# Fitting an antibody to a mixed surface on a UPF0235 protein

The site on the Nitrospirota UPF0235 protein E6K63_04520 posed a problem of mixed chemistry. Nonpolar side chains lay among charged groups and exposed loop backbone, so an antibody Fv had to cover the former without leaving the latter short of partners. All structures and binding effects described here were computed, and none was measured.

Target sequence: MSRSSVRDSPEGAVLTVQVQPKAARTEYMGTHGDALKFRVAAPPVEGAANEALRSFLAQRFGLSKGAVVVRAGLASRRKQVLLTGVPASLVRDVLPDRPSRSESRGGNRLRDTAV

Starting design: VH: EVQLQQSGAELVKPGASVKLSCTASGFTDNDYIMHWVKQRPEQGLEWIGRIITDLGNAKYDPKFQGKATITADTSSNTAYLQLSSLTSEDTAVYYCARLGEKYYWGQGTTLTVSS VL: DIVLTQSQKFMSTSVGDRVSVTCKASQNVGSFLAWYQQKPGQSPKALIYSSRTRASGVPDRFTGSGSGTDFTLTISNVQSEDLAEYFCQQYSSSPYTFGGGTKLEIK

In silico complex, binder last:
């Protein structure tokens, strides 16, 4: 049970995340300890990992990027992230403790965007 | 513009099955959550279930377990609702809806089950 | 299942009035409540999500308030095009559930 990794707040779900940068693609790795683990396709430089994480979560939950807020841990691999308007129960459905291959996959759709 | 376009009205006999479709256009990605909702005049709106389209992961209201099957085809941005063993209780308007921050509903599909 | 009760099935009003549609949840849903408008012959349209956030393109005369179990949709300066049925919906937990609706008539 990942009681500390996802909780409700008045604004939405707050996620405790652990980020591993320098990955080939952004993907969700399941719960590791009390955190939701992500590999991100970004260097470990200021803002890059946060942006990759925000983009992944926004896409997964159908949110604007402004609705995904890194509330704490901006320079840390361990972060607190708000998903505005999303209940924790939905987060647990979409980001299960042990994801299947498709649930871990992050979409980079640069060639498919309408731009 | 974002649109959810649903398949046309259906008139079917009791005992048959039907597969309704909902095609999303104007979205920049395929990783979204699609809901299905049943509407009858005296019973109001009933949530049938949802699918996370890129993951293929469906969840149902227990009342619709065994009646409804929700699937998706990400290559065509289409979600499906299959209803089996049709009875007069299945006569309704069926909506697909993309719930969350970007709330969109399809135009509805009228299903009439009549002998 | 979380039951949403809209105690007024019908309301009648005039252009320019202010009306309030209420929704009571049988359990705490936090702020995870939405309001929809359904005009005759049309599909539902989102008005409010997260209890008080207006959906894109919704006039600011529609406001949502409340949290937990008691919620209100307020329509100020009612217009003739507001003739519709209004539903609340919770998405705090599965299964998602809807209120029974409130039909607003314009004199």
């Amino acid at each position: 049970m990942s009681r500390s990794s996802v909780r409700d707040s008045p604004e939405g779900a707050v996620l405790t995340v652990q980020v591993q940068p320098k990955a080939a693609r952004t993907e969700y790795m399941g719960t590791h300890g009390d955190a939701l683990k992500f590999r991100v396709a970004a260097p470990p430089v200021e803002g890059a990992a946060n942006e990759a994480l925000r983009s992944f979560l926004a896409q997964r939950f159908g949110l604007s990027k402004g609705a995904v807020v890194v509330r704490a841990g901006l320079a840390s691999r361990r972060k607190q992230v708000l998903l505005t308007g999303v209940p924790a129960s939905l987060v647990r459905d979409v980001l299960p403790d042990r994801p299947s291959r498709s649930e871990s996959r992050g979409g980079n759709r640069l060639r498919d965007t309408a731009v | 513009e974002v649109q959810l376009q649903q398949s046309g009205a259906e008139l079917v006999k009791p005992g048959a099955s039907v597969k309704l479709s909902c095609t999303a256009s104007g979205f920049t990605d395929n990783d979204y959550i699609m809901h299905w909702v049943k509407q009858r005049p005296e019973q109001g709106l009933e949530w049938i279930g949802r699918i996370i389209t890129d993951l293929g992961n469906a969840k149902y209201d227990p009342k619709f377990q065994g009646k409804a099957t929700i699937t998706a085809d990400t290559s065509s941005n289409t979600a499906y609702l299959q209803l089996s063993s049709l009875t007069s209780e299945d006569t309704a308007v069926y909506y697909c809806a993309r719930l969350g921050e970007k709330y969109y509903w399809g135009q509805g599909t009228t299903l009439t089950v009549s002998s | 299942d979380i039951v949403l009760t809209q105690s007024q099935k019908f309301m009648s009003t005039s252009v320019g009035d202010r009306v309030s549609v209420t929704c009571k949840a049988s359990q705490n849903v936090g702020s995870f409540l939405a309001w929809y408008q359904q005009k005759p012959g049309q599909s539902p349209k989102a008005l409010i999500y997260s209890s008080r956030t207006r959906a894109s393109g919704v006039p600011d005369r529609f406001t949502g308030s409340g949290s937990g179990t008691d919620f209100t949709l307020t329509i100020s300066n009612v217009q003739s095009e507001d003739l519709a049925e209004y539903f609340c919906q919770q998405y705090s937990s599965s299964p998602y559930t809807f209120g029974g609706g409130t039909k607003l008539e314009i004199k």

Numbering is sequential along each chain rather than by an antibody scheme. Binder residues carry VH or VL, and unlabelled residues belong to the target.

## CDR-H1 and CDR-L1

The first variant, D to V at VH position 31 in CDR-H1, came out ahead in the prediction. The aspartate had packed against Q59 and R60 and formed a salt bridge with R60, whereas valine made no lasting contact. The pose shifted, and the contacts alone did not explain the gain. This became the best design so far.

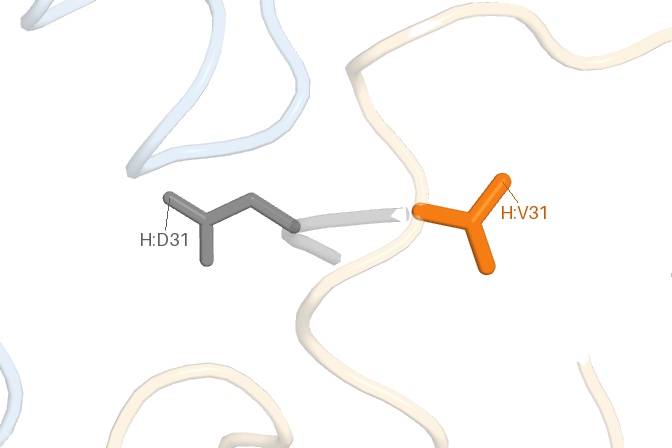
D to V at VH 31, with no target residue near enough to draw; close-ups show old side chains in gray, new ones in orange and target residues in blue. The close-ups each come from a single predicted structure, whose polar contacts are dashed; the text follows the consensus of the predictions, so the two can differ.

Swapping F to L at VL position 32 in CDR-L1 brought a large predicted loss. Phenylalanine had spanned D8, G12, G85, V86 and P87, but leucine reached only G85 and P87. As the binder moved, VL Y91 lost its packing on P87 and VL S92 its backbone hydrogen bond to S89. A broad, flat ring probably suited this patch better than a branched chain.

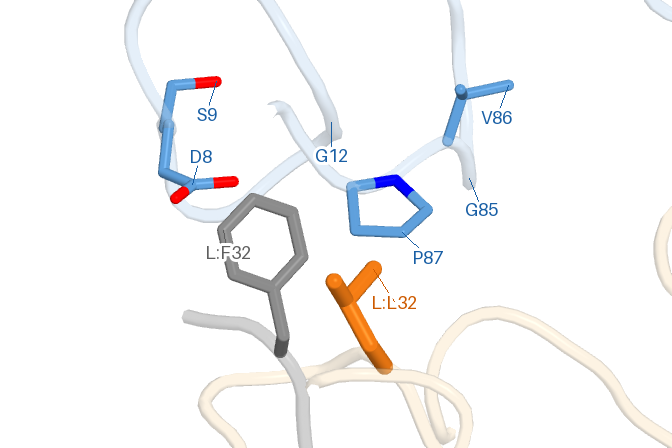
F to L at VL 32, with target D8, G12, G85, V86 and P87.

## The flanks of CDR-H3 and the helix bearing D93

Y to A at VH position 32, together with E to Q at VH 101 in CDR-H3, was expected to enhance affinity. Tyrosine had rested on Q59, while alanine, in a shifted pose, met F61. Glutamine traded the glutamate's hydrogen bonds with S64 for one to the T84 backbone, and VH N30 gained packing and a backbone hydrogen bond at Q59. Neither swap could be credited alone, and both were carried forward in the best design so far.

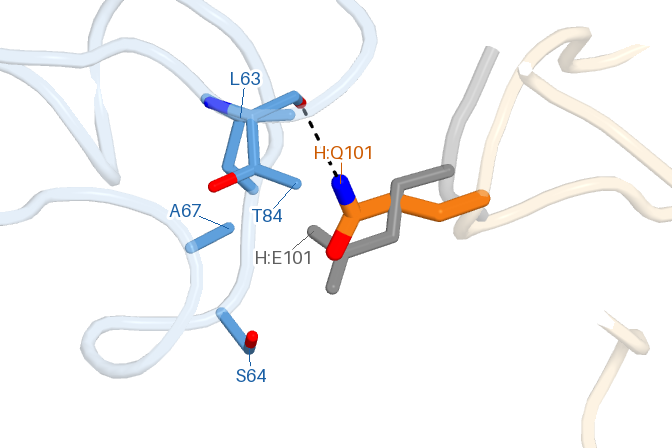
E to Q at VH 101, with target L63, S64, A67 and T84.

With D to R at VH 29, I to L at VH 52 and F to I at VL 32, the modelled interaction got much weaker. Arginine lost a marginal contact with G62, leucine kept V94 but not D93, and isoleucine covered only D8 and P87. The pose changed, separating VH N30 from Q59 and VL S31 from P10. Losing the ring again was a plausible cause.

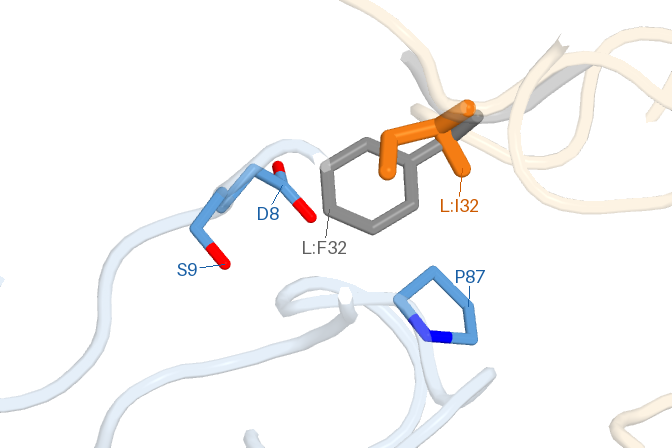
F to I at VL 32, with target D8, S9 and P87.

R to Y at VH 50, S to L at VL 31 and S to K at VL 93 left predicted affinity about level, and were not kept. Tyrosine replaced the salt bridge to D93 with a hydrogen bond and packed on L90. Leucine exchanged a backbone hydrogen bond at P10 for packing, while lysine, like serine, only grazed S89. These trades may have balanced out.

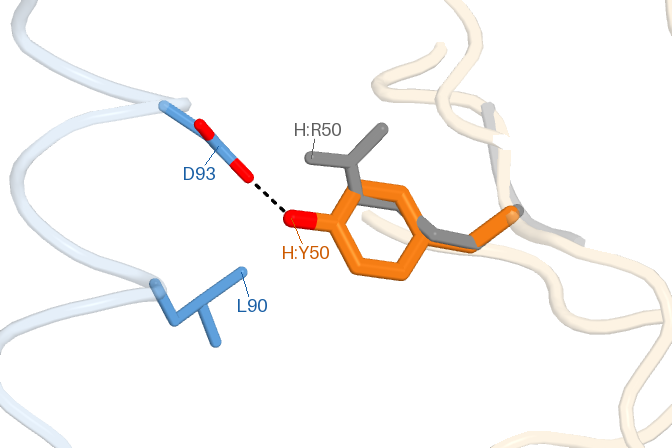
R to Y at VH 50, with target L90 and D93.

A variant with I to P at VH 33, D to Q at VH 54 and S to I at VL 92 fell behind in the prediction. Proline hardly reached L90, where isoleucine had packed, and VH 54 remained peripheral. VL 92 kept its bond to S89, which needed only backbone. In the altered pose VH V31 met R60 but VH N30 left Q59. Poorer cover of L90 may have contributed.

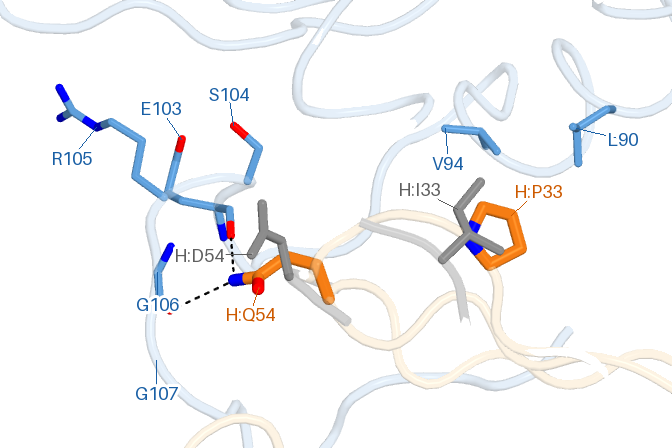
D to Q at VH 54 and I to P at VH 33, with target L90, V94 and residues E103 to G107.

A to L at VH 32 with L to K at VH 55 was expected to reduce affinity. The new leucine lost alanine's contact with F61, and VH N30 lost its hydrogen bond to Q59. Lysine, replacing a side chain that had brushed D93, V94 and R105, sat near R60, where like charges probably repelled.

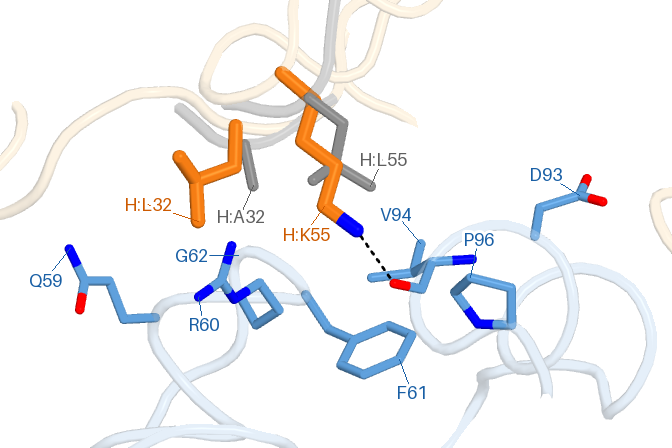
L to K at VH 55 and A to L at VH 32, with target R60, F61, D93 and V94.

## Around P87 and G62

Combining R to T at VH 98, F to I at VL 32 and S to Y at VL 92 gave a large predicted loss. Threonine gave up a faint contact with G62, and tyrosine preserved the backbone bond to S89. Isoleucine held only P87, and the displaced binder lost its bonds to Q59 and P10. The result again suggested that VL 32 needed a ring.

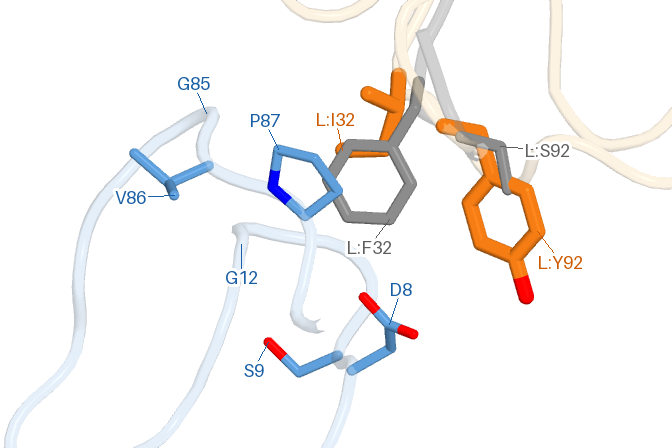
F to I at VL 32 and S to Y at VL 92, with target D8, G12, G85, V86 and P87.

R to G at VH 50, Q to A at VH 101 and Y to D at VL 91 came out far behind in the prediction. The replaced residues had bridged to D93, bonded to T84 and packed on P87, respectively. No reliable pose emerged, so new contacts could not be read, but removing three supports at once was probably too much.

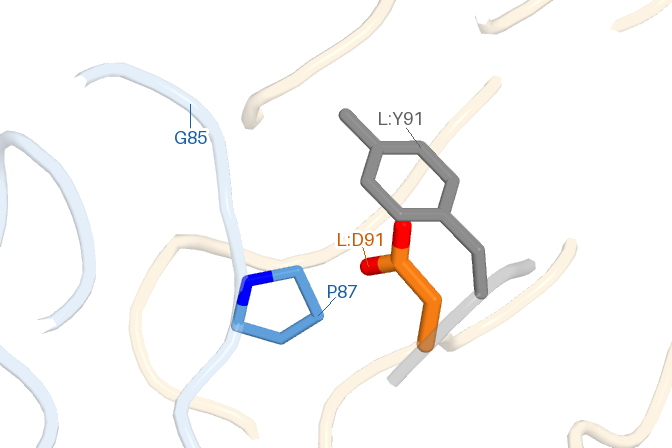
Y to D at VL 91, with target G85 and P87.

A to Y at VH 32 with N to K at VH 57 made no clear difference to predicted affinity and was set aside. Tyrosine left F61 to bond with Q59 and pack on Q59 and G62. Lysine, where asparagine had been idle, bonded to the D93 backbone and formed a salt bridge with E103. VH D54 and VH L55 also gained contacts, perhaps offset by VH N30 leaving Q59 and VH R50 losing its packing on D93.

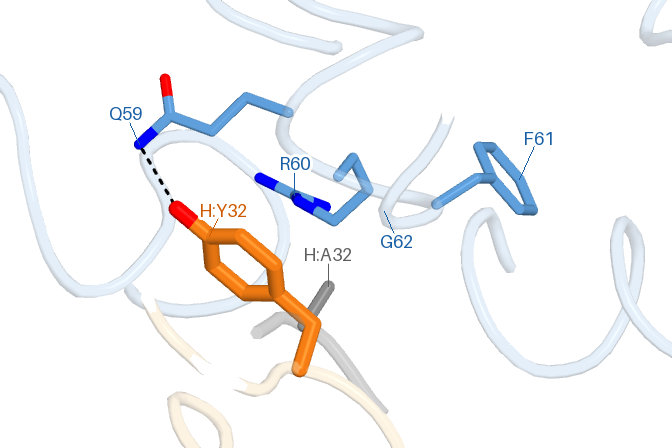
A to Y at VH 32, with target Q59, R60, F61 and G62.

## CDR-L2 and the rim of the site

The prediction was also about even for R to H at VH 98, S to L at VL 50 and Y to H at VL 96, none of which was retained. VH 98 still skimmed G62, and VL 96 lost a slight contact with L90. Leucine packed on E11 and G85, where serine had only grazed G85, without evident benefit.

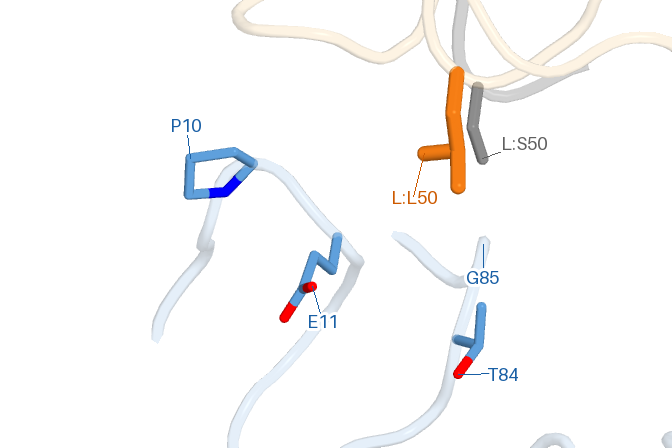
S to L at VL 50, with target P10, E11, T84 and G85.

S to Q at VL 50 alone left the modelled interaction essentially unchanged and was not adopted. The longer side chain reached the P10 backbone with a hydrogen bond. At the rim, such a bond may merely have replaced one to water.

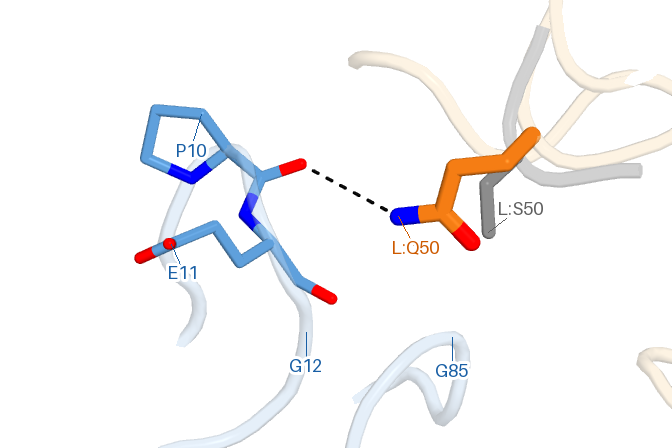
S to Q at VL 50, with target P10, E11, G12 and G85.

## The F61 and L90 face and the S64 loop

A to L at VH 32 with I to G at VH 33 weakened the modelled interaction. Leucine did pack on F61 this time, but glycine had no side chain to cover L90. The binder shifted, bringing VH L55 onto E103 while costing VH N30 its bond to Q59 and VH I52 its packing on D93. Either swap could have been responsible.

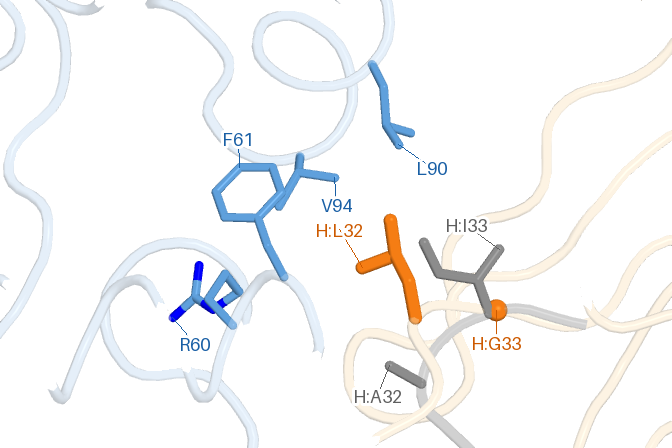
A to L at VH 32 and I to G at VH 33, with target R60, F61, L90 and V94.

Q to E at VH 101 with Y to W at VL 96 drew level in the prediction, so the best design so far stood. Glutamate returned from T84 to S64, and tryptophan lost tyrosine's light touch on L90. VH 101 apparently could use either polar partner.

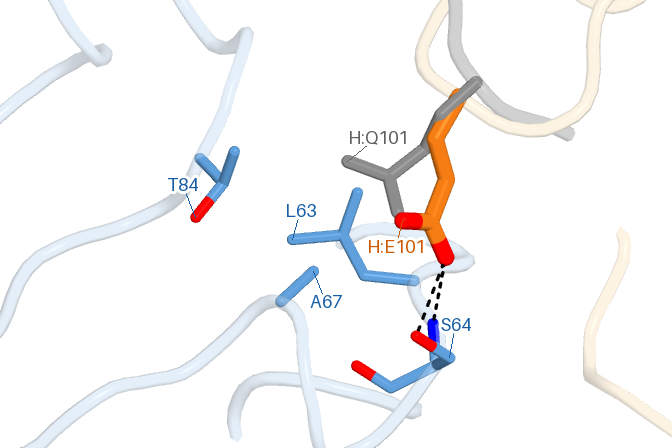
Q to E at VH 101, with target L63, S64, A67 and T84.

A to Y at VH 32 with K to E at VH 102 produced a predicted loss. Tyrosine left F61 and scarcely met Q59, while glutamate gave up lysine's packing on S64 and only skirted G62. VH N30 lost Q59 as the pose moved. Since tyrosine had been tolerated earlier in different company, the charge reversal was the likelier cause.

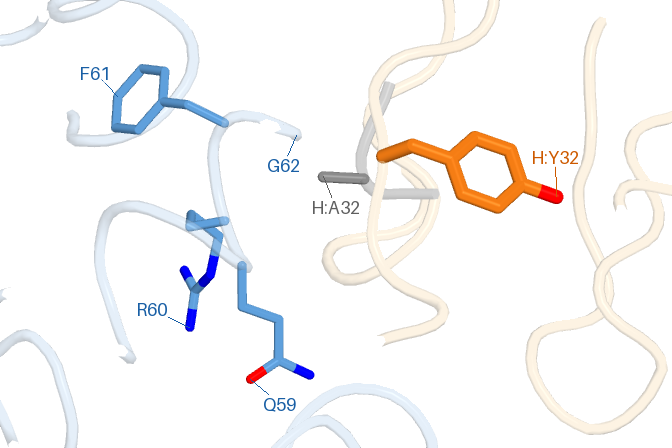
A to Y at VH 32, with target Q59, R60, F61 and G62.

## The D8 and V86 patch and its neighbouring helix

F to Y at VL 32, S to A at VL 51 and Y to W at VL 96 were together expected to enhance affinity. Tyrosine kept the ring's packing on D8, G12, V86 and P87, though not G85, and added hydrogen bonds to D8 and the V86 backbone. Neither alanine nor tryptophan held a contact, and VL S31 lost its bond to P10 as the pose adjusted. The new hydroxyl was the most plausible source of the gain, although it was not tested alone. All three swaps entered the best design so far.

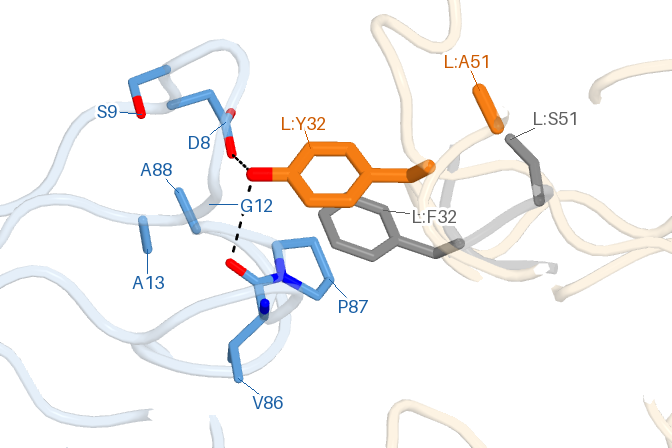
F to Y at VL 32 and S to A at VL 51, with target D8, G12, V86 and P87.

I to V at VH 33 with N to L at VH 57 came out far behind in the prediction. In a shifted pose, the shorter valine lost L90 and only brushed V94, while leucine brought a nonpolar group to the edge of D93, where asparagine had made no contact. This fitted a need for isoleucine's reach, though the leucine may have shared the blame.

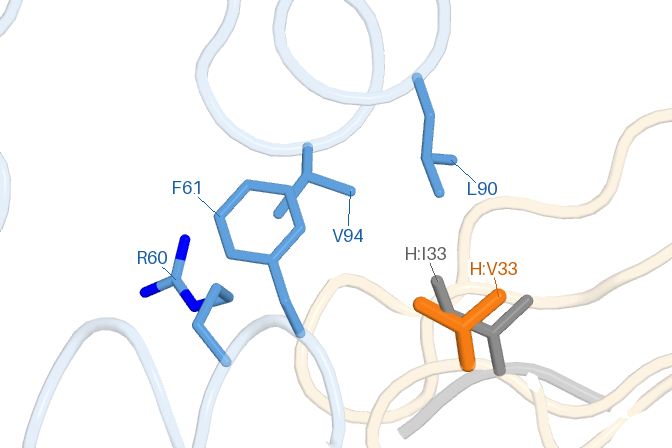
I to V at VH 33, with target R60, F61, L90 and V94.

## What the predictions favored

The best design overall came out far ahead of the start, with a confidently predicted interface. It carried V31, A32 and Q101 in VH, and Y32, A51 and W96 in VL.

Final design: VH: EVQLQQSGAELVKPGASVKLSCTASGFTDNVAIMHWVKQRPEQGLEWIGRIITDLGNAKYDPKFQGKATITADTSSNTAYLQLSSLTSEDTAVYYCARLGQKYYWGQGTTLTVSS VL: DIVLTQSQKFMSTSVGDRVSVTCKASQNVGSYLAWYQQKPGQSPKALIYSARTRASGVPDRFTGSGSGTDFTLTISNVQSEDLAEYFCQQYSSSPWTFGGGTKLEIK

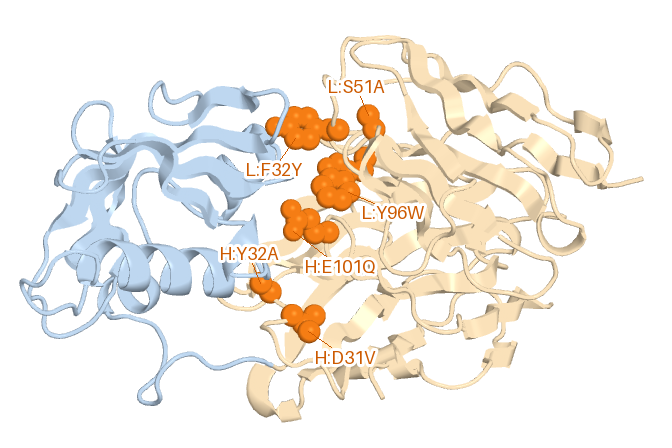
The final complex, with the target in pale blue, the binder in pale orange and side chains that differ from the start as orange spheres.

Most clearly, the predictions favored an aromatic ring at VL 32 across D8, G12, V86 and P87, with tyrosine adding hydrogen bonds. Beside it, VL Y91 packed on P87 and the VL 92 backbone bonded to S89. They also favored isoleucine at VH 33 against L90, though its replacements were only tried in combination. VH I52 and VH L55 covered V94, and VH R50 and VH K59 paired with D93, with tyrosine tolerated at VH 50 in one variant.

Along Q59 to T84, the favored arrangement had VH N30 bonding to Q59, a small VH A32 against F61, VH R98 bonding to G62 and VH K102 on L63, with glutamine or glutamate at VH 101. Extra contacts from VL 50 brought no predicted gain.

The predictions argued against aliphatic replacements at VL 32, shorter side chains at VH 33, and stripping several supports at once. More tentatively, they disfavored leucine at VH 32, an acid at VH 102 and a positive charge at VH 55 near R60.